# Fitting an antibody to a tetratricopeptide repeat protein

How does an antibody grip a surface where opposite charges sit side by side? On this tetratricopeptide repeat protein from Enterobacter cloacae, acidic and basic side chains mingle with tyrosines, so a charge that suits one neighbor may repel the next.

Target sequence: MRLLFFLFIISATSCVSQPTNIDLATETNADDLYTIANMYSSGFGAPKDIGTAFKLYEKAARLGNVDAQLAVGDFYYDGTEVQRSYSKARYWYEKSARGGNAISQSNLGYMYLNGEGVSVDNKPARFWFELAVKQGDPAAECFFGV

Starting antibody Fv: VH: EVQLQESGAELMKPGASVKISCKATGYDITKYWMEWIKQRPGHSLEWIGEINPEDGETYYNEKVKGKVTFTADASSNTAYMQLSSLTSEDSAVYYCARIGPGKNYWGQGTTLTVSS VL: DIELTQSPATLSVTPGDSVSLSCRASQSVYNRLHWYQQKSHESPRLLIKYANELASGIPSRFSGSGSGTDFTLSINSVETEDFGVYFCQQRYRSRRTFGGGTKLDIK

In silico complex, binder last:
Amino acid sequence: MRLLFFLFIISATSCVSQPTNIDLATETNADDLYTIANMYSSGFGAPKDIGTAFKLYEKAARLGNVDAQLAVGDFYYDGTEVQRSYSKARYWYEKSARGGNAISQSNLGYMYLNGEGVSVDNKPARFWFELAVKQGDPAAECFFGV
Amino acid sequence: EVQLQESGAELMKPGASVKISCKATGYDITKYWMEWIKQRPGHSLEWIGEINPEDGETYYNEKVKGKVTFTADASSNTAYMQLSSLTSEDSAVYYCARIGPGKNYWGQGTTLTVSS
Amino acid sequence: DIELTQSPATLSVTPGDSVSLSCRASQSVYNRLHWYQQKSHESPRLLIKYANELASGIPSRFSGSGSGTDFTLSINSVETEDFGVYFCQQRYRSRRTFGGGTKLDIK
């Protein structure tokens, strides 16, 4: 019954979500940066802006957020928003895969299987796909089913 | 203003080779990947592959293995695609494209006709 | 390769109608799905990137939705300049693939 109730109301009603770029420049929580990047990527809770989303994903990835590392890898692999680089995509997928992200493990396996940013090497390809299968990743299960 | 200008239409006989050029103006080709896309009449677009003109790194659609070779010449700001051992299945429009940061740019297309 | 299946193959409409075009992937491509427009005798033009982000200079009557395997391009109030062929493309894997296209014809 205390003062906590009206403190939540005051906090909720006074926030203006945009622009927050200056505050985002000083933010050091990797998971919060990843969440905000998702807002810019989707346009829910922030104006849709893929360029801003990428910068926030990159900062979150450097701070160790495993899902942001996957996202940054995907941007370099696709090459639509940043200069395509298979070597940078592999670098970030590897960090994400070592952090346990199943999608990144499958992506990294695929890159070794097909020689994307690395020489073809079926041993690491199998290693990463097996880790992803252990987590139930559909792409890795497709590889073993072929 | 960025533009990609492809070489003119080609009429070739089966078994020949052809080299299609893609000249860039308004930017340095060594700064961006160049992609090549095929479109047979009445068919969809088919990604053939890509080249990084800075270092010559290439990736090809495995369906065109041995058929297609990409090169680039920084001094003339031009990318090239060579097709060898031509067959009627190679008759198509061929596009070069810069797909990446900022706007996408496409060549006007080069029509290749292979007839006996 | 990731197969993209577009439907319908042809769609005949009157200017002013609203339409939706479907693209289905044989496996998840997450949001790495892009839409192109190709008018007769022209090069393809990017409409939508990352499933739902409108490309620079594209009219707001175009929109995209979907993720994973099922994607939709919507055109609200078709204009005469919109007739042509629409392709989806995935860029999730290095061997980029296009859908078979949907032809938008005047009725």
């Amino acid at each position: 019954m205390r003062l906590l109730f009206f403190l939540f109301i005051i906090s909720a009603t006074s926030c203006v979500s945009q622009p927050t770029n200056i505050d985002l420049a000083t933010e050091t929580n990797a998971d919060d940066l990843y969440t905000i990047a998702n807002m810019y990527s989707s346009g829910f809770g922030a104006p849709k802006d893929i360029g801003t989303a990428f910068k926030l994903y990159e900062k979150a990835a450097r701070l160790g957020n495993v899902d942001a590392q996957l996202a940054v890898g995907d941007f370099y692999y696709d090459g639509t928003e940043v200069q395509r680089s298979y070597s940078k995509a592999r670098y970030w997928y590897e960090k994400s895969a070592r952090g346990g992200n199943a999608i990144s493990q499958s992506n990294l396996g695929y890159m070794y299987l097909n020689g994307e940013g690395v020489s073809v090497d079926n041993k690491p390809a199998r290693f990463w796909f097996e880790l992803a299968v252990k987590q139930g990743d559909p792409a890795a299960e497709c590889f073993f089913g072929v | 203003e960025v533009q990609l200008q492809e070489s003119g239409a080609e009429l070739m006989k089966p078994g020949a080779s052809v080299k299609i050029s893609c000249k860039a103006t308004g930017y340095d080709i060594t700064k961006y990947w160049m992609e090549w896309i095929k479109q047979r009449p009445g068919h969809s677009l088919e990604w053939i592959g890509e080249i990084n003109p800075e270092d010559g790194e290439t990736y090809y659609n495995e369906k065109v293995k041995g058929k297609v070779t990409f090169t680039a010449d920084a001094s003339s700001n031009t990318a090239y695609m060579q097709l060898s051992s031509l067959t009627s299945e190679d008759s198509a429009v061929y596009y070069c494209a810069r797909i990446g940061p900022g706007k996408n740019y496409w060549g006007q297309g080069t029509t290749l006709t292979v007839s006996s | 390769d990731i197969e993209l299946t577009q439907s319908p193959a042809t769609l005949s409409v009157t200017p002013g109608d609203s339409v939706s075009l479907s693209c289905r992937a044989s496996q998840s491509v997450y949001n790495r799905l892009h839409w192109y427009q190709q008018k007769s005798h022209e090069s393809p033009r990017l409409l939508i990137k990352y499933a739902n982000e409108l490309a620079s200079g594209i009219p707001s009557r175009f929109s995209g939705s979907g993720s994973g395997t099922d994607f939709t391009l919507s055109i609200n109030s078709v204009e005469t300049e919109d007739f042509g062929v629409y392709f989806c493309q995935q860029r999730y894997r290095s061997r980029r693939t296009f859908g078979g296209g949907t032809k938008l014809d005047i009725k």

Binder residues are marked HC (heavy chain) or LC (light chain), and unmarked residues are the target's. Numbering is sequential along each chain. All structures and outcomes are computed predictions, untested by experiment. Each trial is compared with the baseline, the best design so far.

## The light chain loops and CDR-H3

What does LC R96Y do in CDR-L3?

Result: Predicted affinity holds steady, and the baseline stays. The arginine hydrogen-bonds to Y86 and the Y77 backbone but lies against the similarly charged R84. Tyrosine gives up those bonds for one to R84, apparently an even trade.

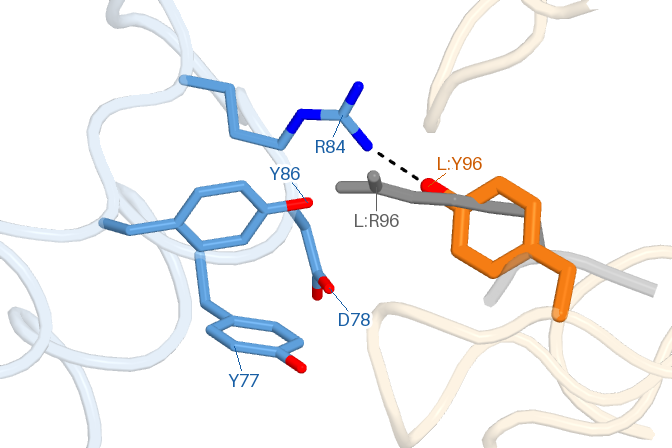
LC R96Y near Y77, R84 and Y86, with the old side chain gray, the new one orange and target residues blue. Here and below, any dashes link polar atoms that lie close in one sampled model; the text counts only contacts that most of the models share.

How does HC N104D/LC Y30K, in CDR-H3 and CDR-L1, fare?

Result: It ranks worse. HC N104 has no lasting target contact, while LC Y30 rests on I103. The variant cannot be placed reliably, and either mutation could be responsible.

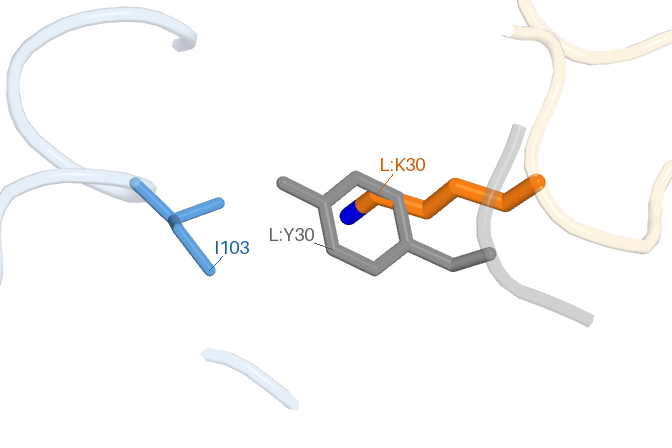
LC Y30K beside I103.

What follows from the charge reversal LC E53R in CDR-L2?

Result: Predicted binding is weaker. The glutamate lies against K48 and I50, close to the acidic E81. Arginine might suit E81 but repel K48, a plausible cost, though the variant's position is too uncertain to confirm it.

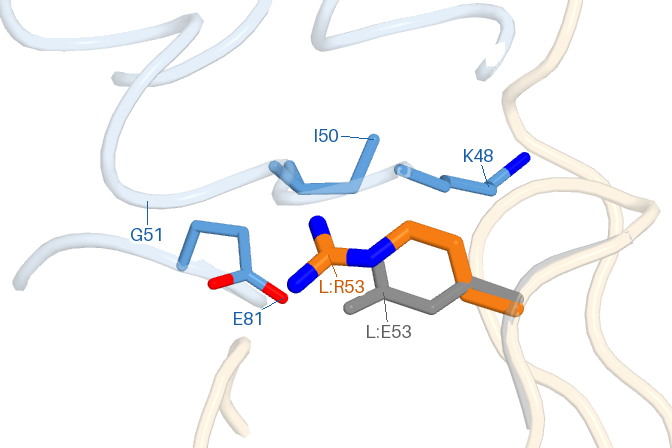
LC E53R laid onto the baseline pose, near K48, I50 and E81.

Back in CDR-L3, what about LC R96T?

Result: Predicted affinity falls sharply, and no dependable pose emerges. Threonine is probably too short to reach Y77, R84 and Y86. Since tyrosine is tolerated, size seems to matter more here than charge.

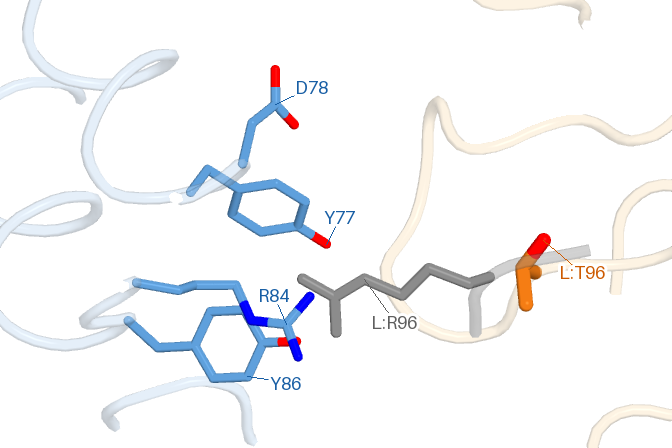
LC R96T near Y77, R84 and Y86.

How does CDR-H3 respond to HC I99W/P101V?

Result: The design ranks far worse. HC I99 only grazes G79 and R84, while HC P101 lies along E81, V82 and Q83. Tryptophan may crowd the interface, or valine may reshape the loop, but without a trustworthy pose both remain guesses.

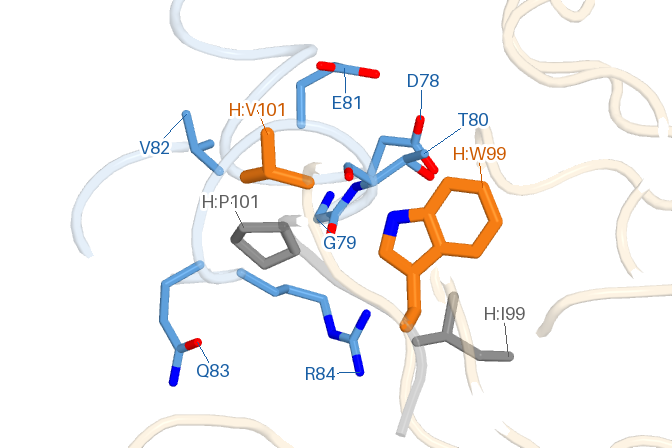
HC I99W/P101V laid onto the baseline pose, beside the stretch from D78 to R84.

What happens with LC Y30R in CDR-L1?

Result: Predicted affinity rises, and this becomes the baseline. Arginine keeps the tyrosine's packing on I103 and adds a salt bridge to D74. Its long stem and charged tip seem well matched to a hydrophobic residue beside an acid. HC P101 also settles against D78 and G79.

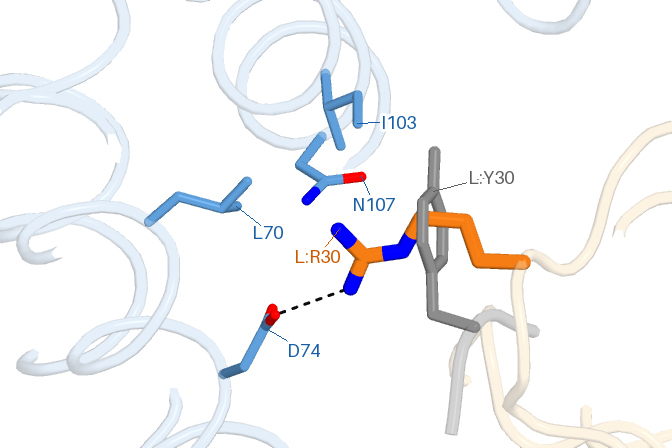
LC Y30R among L70, D74, I103 and N107.

Where does LC R30I/R93N, in CDR-L1 and CDR-L3, lead?

Result: Predicted binding is much weaker. Isoleucine holds neither D74 nor I103. LC R93 hydrogen-bonds to N107 and packs on Y110, whereas asparagine merely brushes Y77, N114 and E116. The antibody shifts, breaking the HC E35 salt bridge to R84 and the HC E50 bond to Y86. Shortening both side chains seems to unsettle even the other chain.

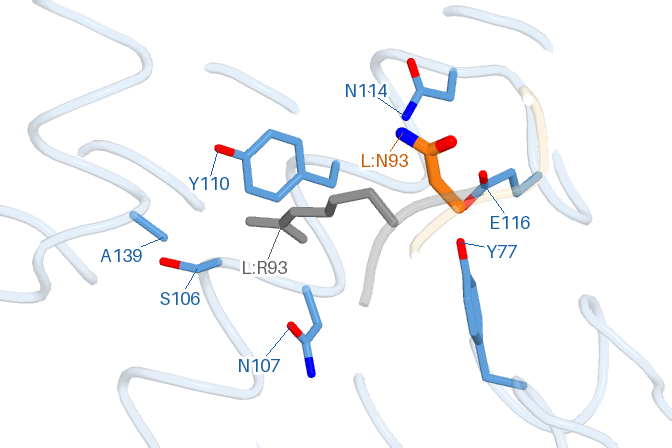
LC R93N near Y77, N107, Y110, N114 and E116.

## Across both chains at the helices and the Q83 loop

What comes of HC N52K/LC S94R, in CDR-H2 and CDR-L3?

Result: The pair ranks worse. Lysine touches Q83 without the hydrogen bond that HC N52 makes. At LC 94, arginine keeps the backbone bond to Y77 and packs on Y86 and E116, but loses the serine's bonds to E116. No salt bridge replaces them, so a nearby acid does not guarantee one. The loss cannot be assigned to either mutation alone.

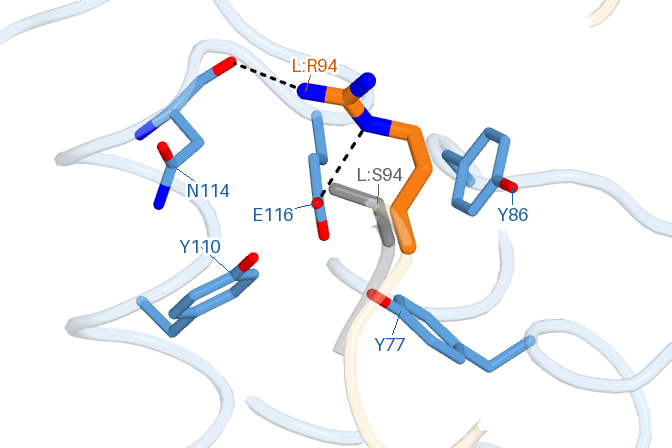
LC S94R near Y77, Y86 and E116.

What does LC R93Y change in CDR-L3?

Result: The ranking is about the same, so the baseline stays. Tyrosine still packs on Y110 and hydrogen-bonds to it in place of N107, suggesting that this position needs no charge. The LC R30 salt bridge moves from D74 to D137.

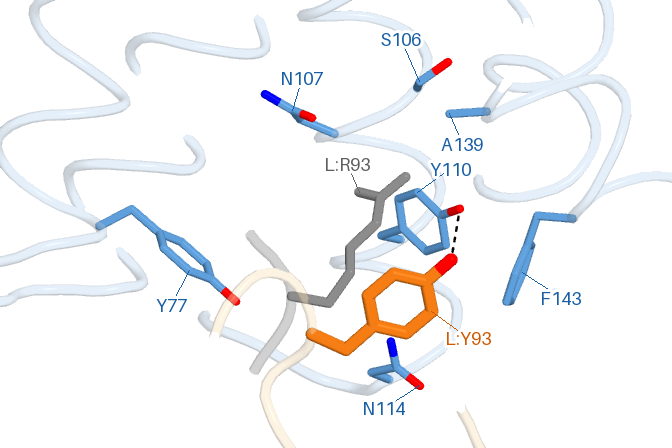
LC R93Y near N107 and Y110.

How do the aromatic substitutions LC R30Y/Y92F, in CDR-L1 and CDR-L3, compare?

Result: Predicted affinity falls. The restored tyrosine packs on I103 and hydrogen-bonds to D137, but the D74 salt bridge is gone. Phenylalanine, lacking a hydroxyl, exchanges the N107 bond for packing on A139. Undoing LC Y30R may well explain the drop, although LC Y92F could contribute.

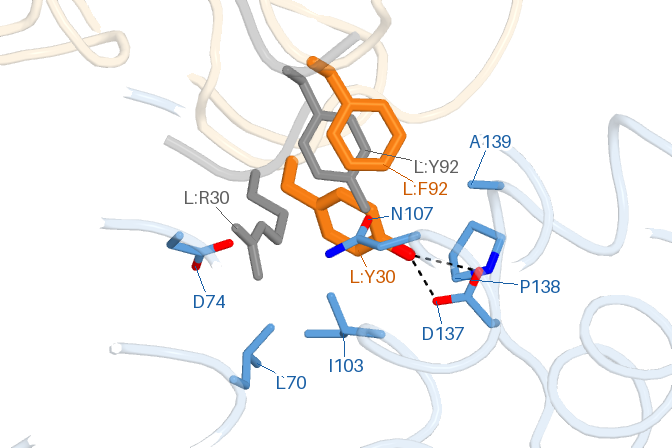
LC R30Y/Y92F near D74, I103, N107, D137 and A139.

And HC E50F/LC R91Y, in CDR-H2 and CDR-L3?

Result: Predicted binding is far weaker, with no reliable placement. HC E50 forms a salt bridge with R84 and a hydrogen bond with Y86, which phenylalanine cannot supply. Tyrosine at LC 91 removes a positive charge near R84, but any relief seems outweighed, and the two effects cannot be separated.

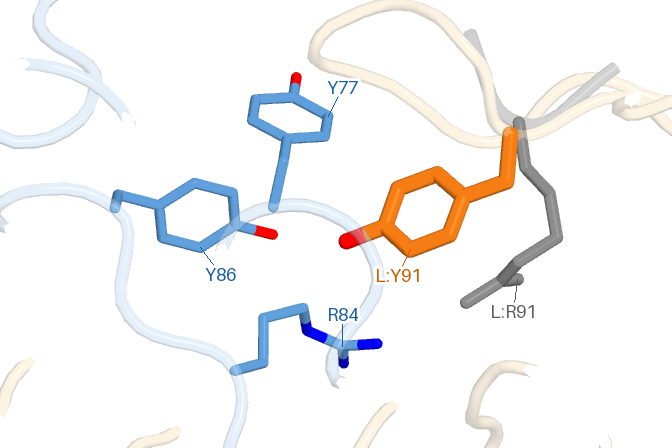
LC R91Y laid onto the baseline pose, near Y77, R84 and Y86.

## The heavy chain loops and the light chain rim

What is the effect of HC K31S in CDR-H1?

Result: Predicted affinity is essentially unchanged, and lysine stays. Both residues only skim Q83, so the side chain probably contributes little.

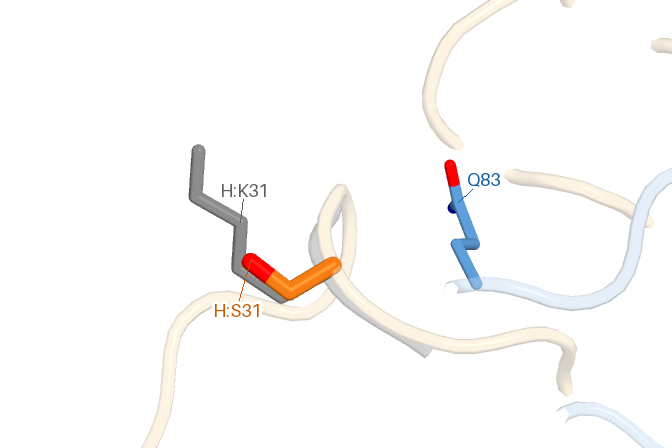
HC K31S beside Q83.

What about HC P101S in CDR-H3?

Result: It ranks level with the baseline and is not kept. Proline packs on D78, G79 and T80, serine only on T80. The ring and its extra packing appear dispensable.

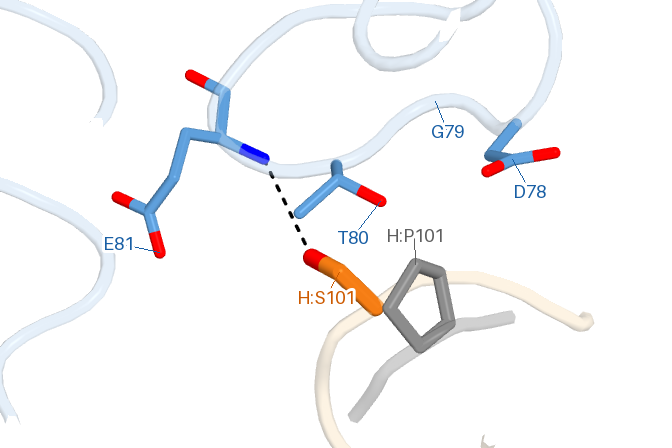
HC P101S beside D78, G79 and T80.

How does the hydrophobic substitution HC E54L in CDR-H2 fare?

Result: Predicted binding is about the same, and glutamate remains. Each side chain makes only glancing contact with Q83, so leucine presumably finds nothing to bury itself against.

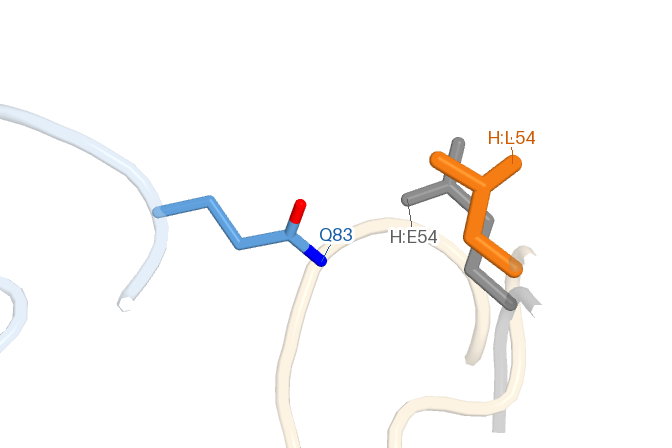
HC E54L beside Q83.

What does HC I99L/LC Y92S do in CDR-H3 and CDR-L3?

Result: The design ranks better and becomes the baseline. Leucine, like isoleucine, hardly reaches R84. Serine gives up the N107 bond and only brushes Y77. Elsewhere, HC E54 now hydrogen-bonds to Q83 and LC Q27 to Y110, while LC S94 gains packing on N114 and loses a bond to E116. The mutated residues' own contacts do not explain the gain. The antibody may settle differently, but neither mutation can take sole credit.

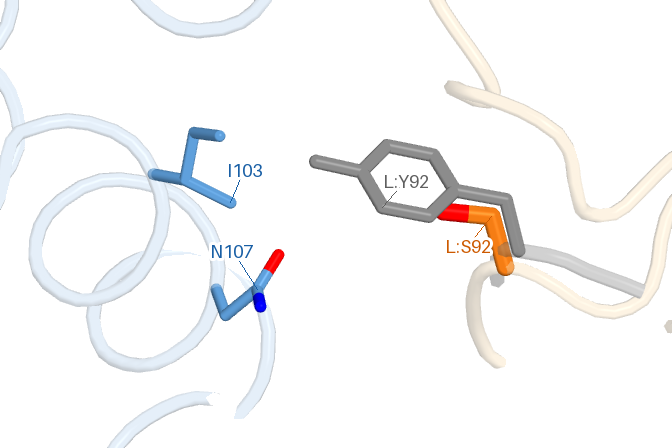
LC Y92S near I103 and N107.

What happens with LC N31R in CDR-L1?

Result: Predicted binding is weaker. Neither residue touches the target steadily, so the effect looks indirect. LC R30 switches from D74 to D137, HC E54 loses its Q83 bond, and HC E50 stops packing on Y86. A third consecutive arginine may disturb the loop.

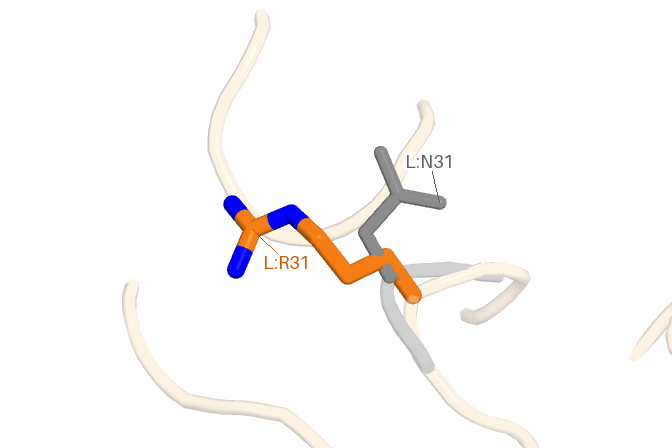
LC N31R, with no target residue close enough to draw.

## What the target asks of a binder

The best design carries LC Y30R, LC Y92S and HC I99L. It ranks far better than the start, with moderate confidence in its predicted interface.

Final sequences: VH: EVQLQESGAELMKPGASVKISCKATGYDITKYWMEWIKQRPGHSLEWIGEINPEDGETYYNEKVKGKVTFTADASSNTAYMQLSSLTSEDSAVYYCARLGPGKNYWGQGTTLTVSS VL: DIELTQSPATLSVTPGDSVSLSCRASQSVRNRLHWYQQKSHESPRLLIKYANELASGIPSRFSGSGSGTDFTLSINSVETEDFGVYFCQQRSRSRRTFGGGTKLDIK

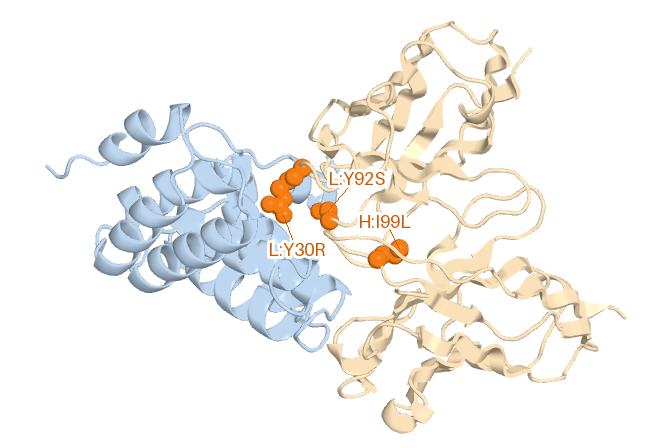
The final complex, target pale blue and binder pale orange, with side chains that differ from the start as orange spheres.

The predictions favor matching charges patch by patch. R84 pairs with the acids HC E35 and HC E50, while HC W33 and HC Y59 provide aromatic packing around Y86. D74 and D78 pair with LC R32, and LC Y50 hydrogen-bonds to D78. Several of these residues are never mutated, so their roles rest on modelled contacts alone. The clearest single gain is arginine at LC 30, which reaches an acid while covering I103.

The predictions also favor glutamate at LC 53, facing K48, and a large hydrogen-bonding side chain, arginine or tyrosine, at LC 93 and LC 96. Small polar residues seem to suit HC 52 by Q83 and LC 94 by E116. Serine at LC 92 and leucine at HC 99 are supported only as a pair. HC 31, HC 54 and HC 101 tolerate the single substitutions tried.

The predictions argue against threonine at LC 96, shortening LC 30 and LC 93 together, and arginine at LC 31 or LC 53. Bulky aromatics near R84, at HC 50, HC 99 or LC 91, also look risky, though each is tested only alongside another mutation.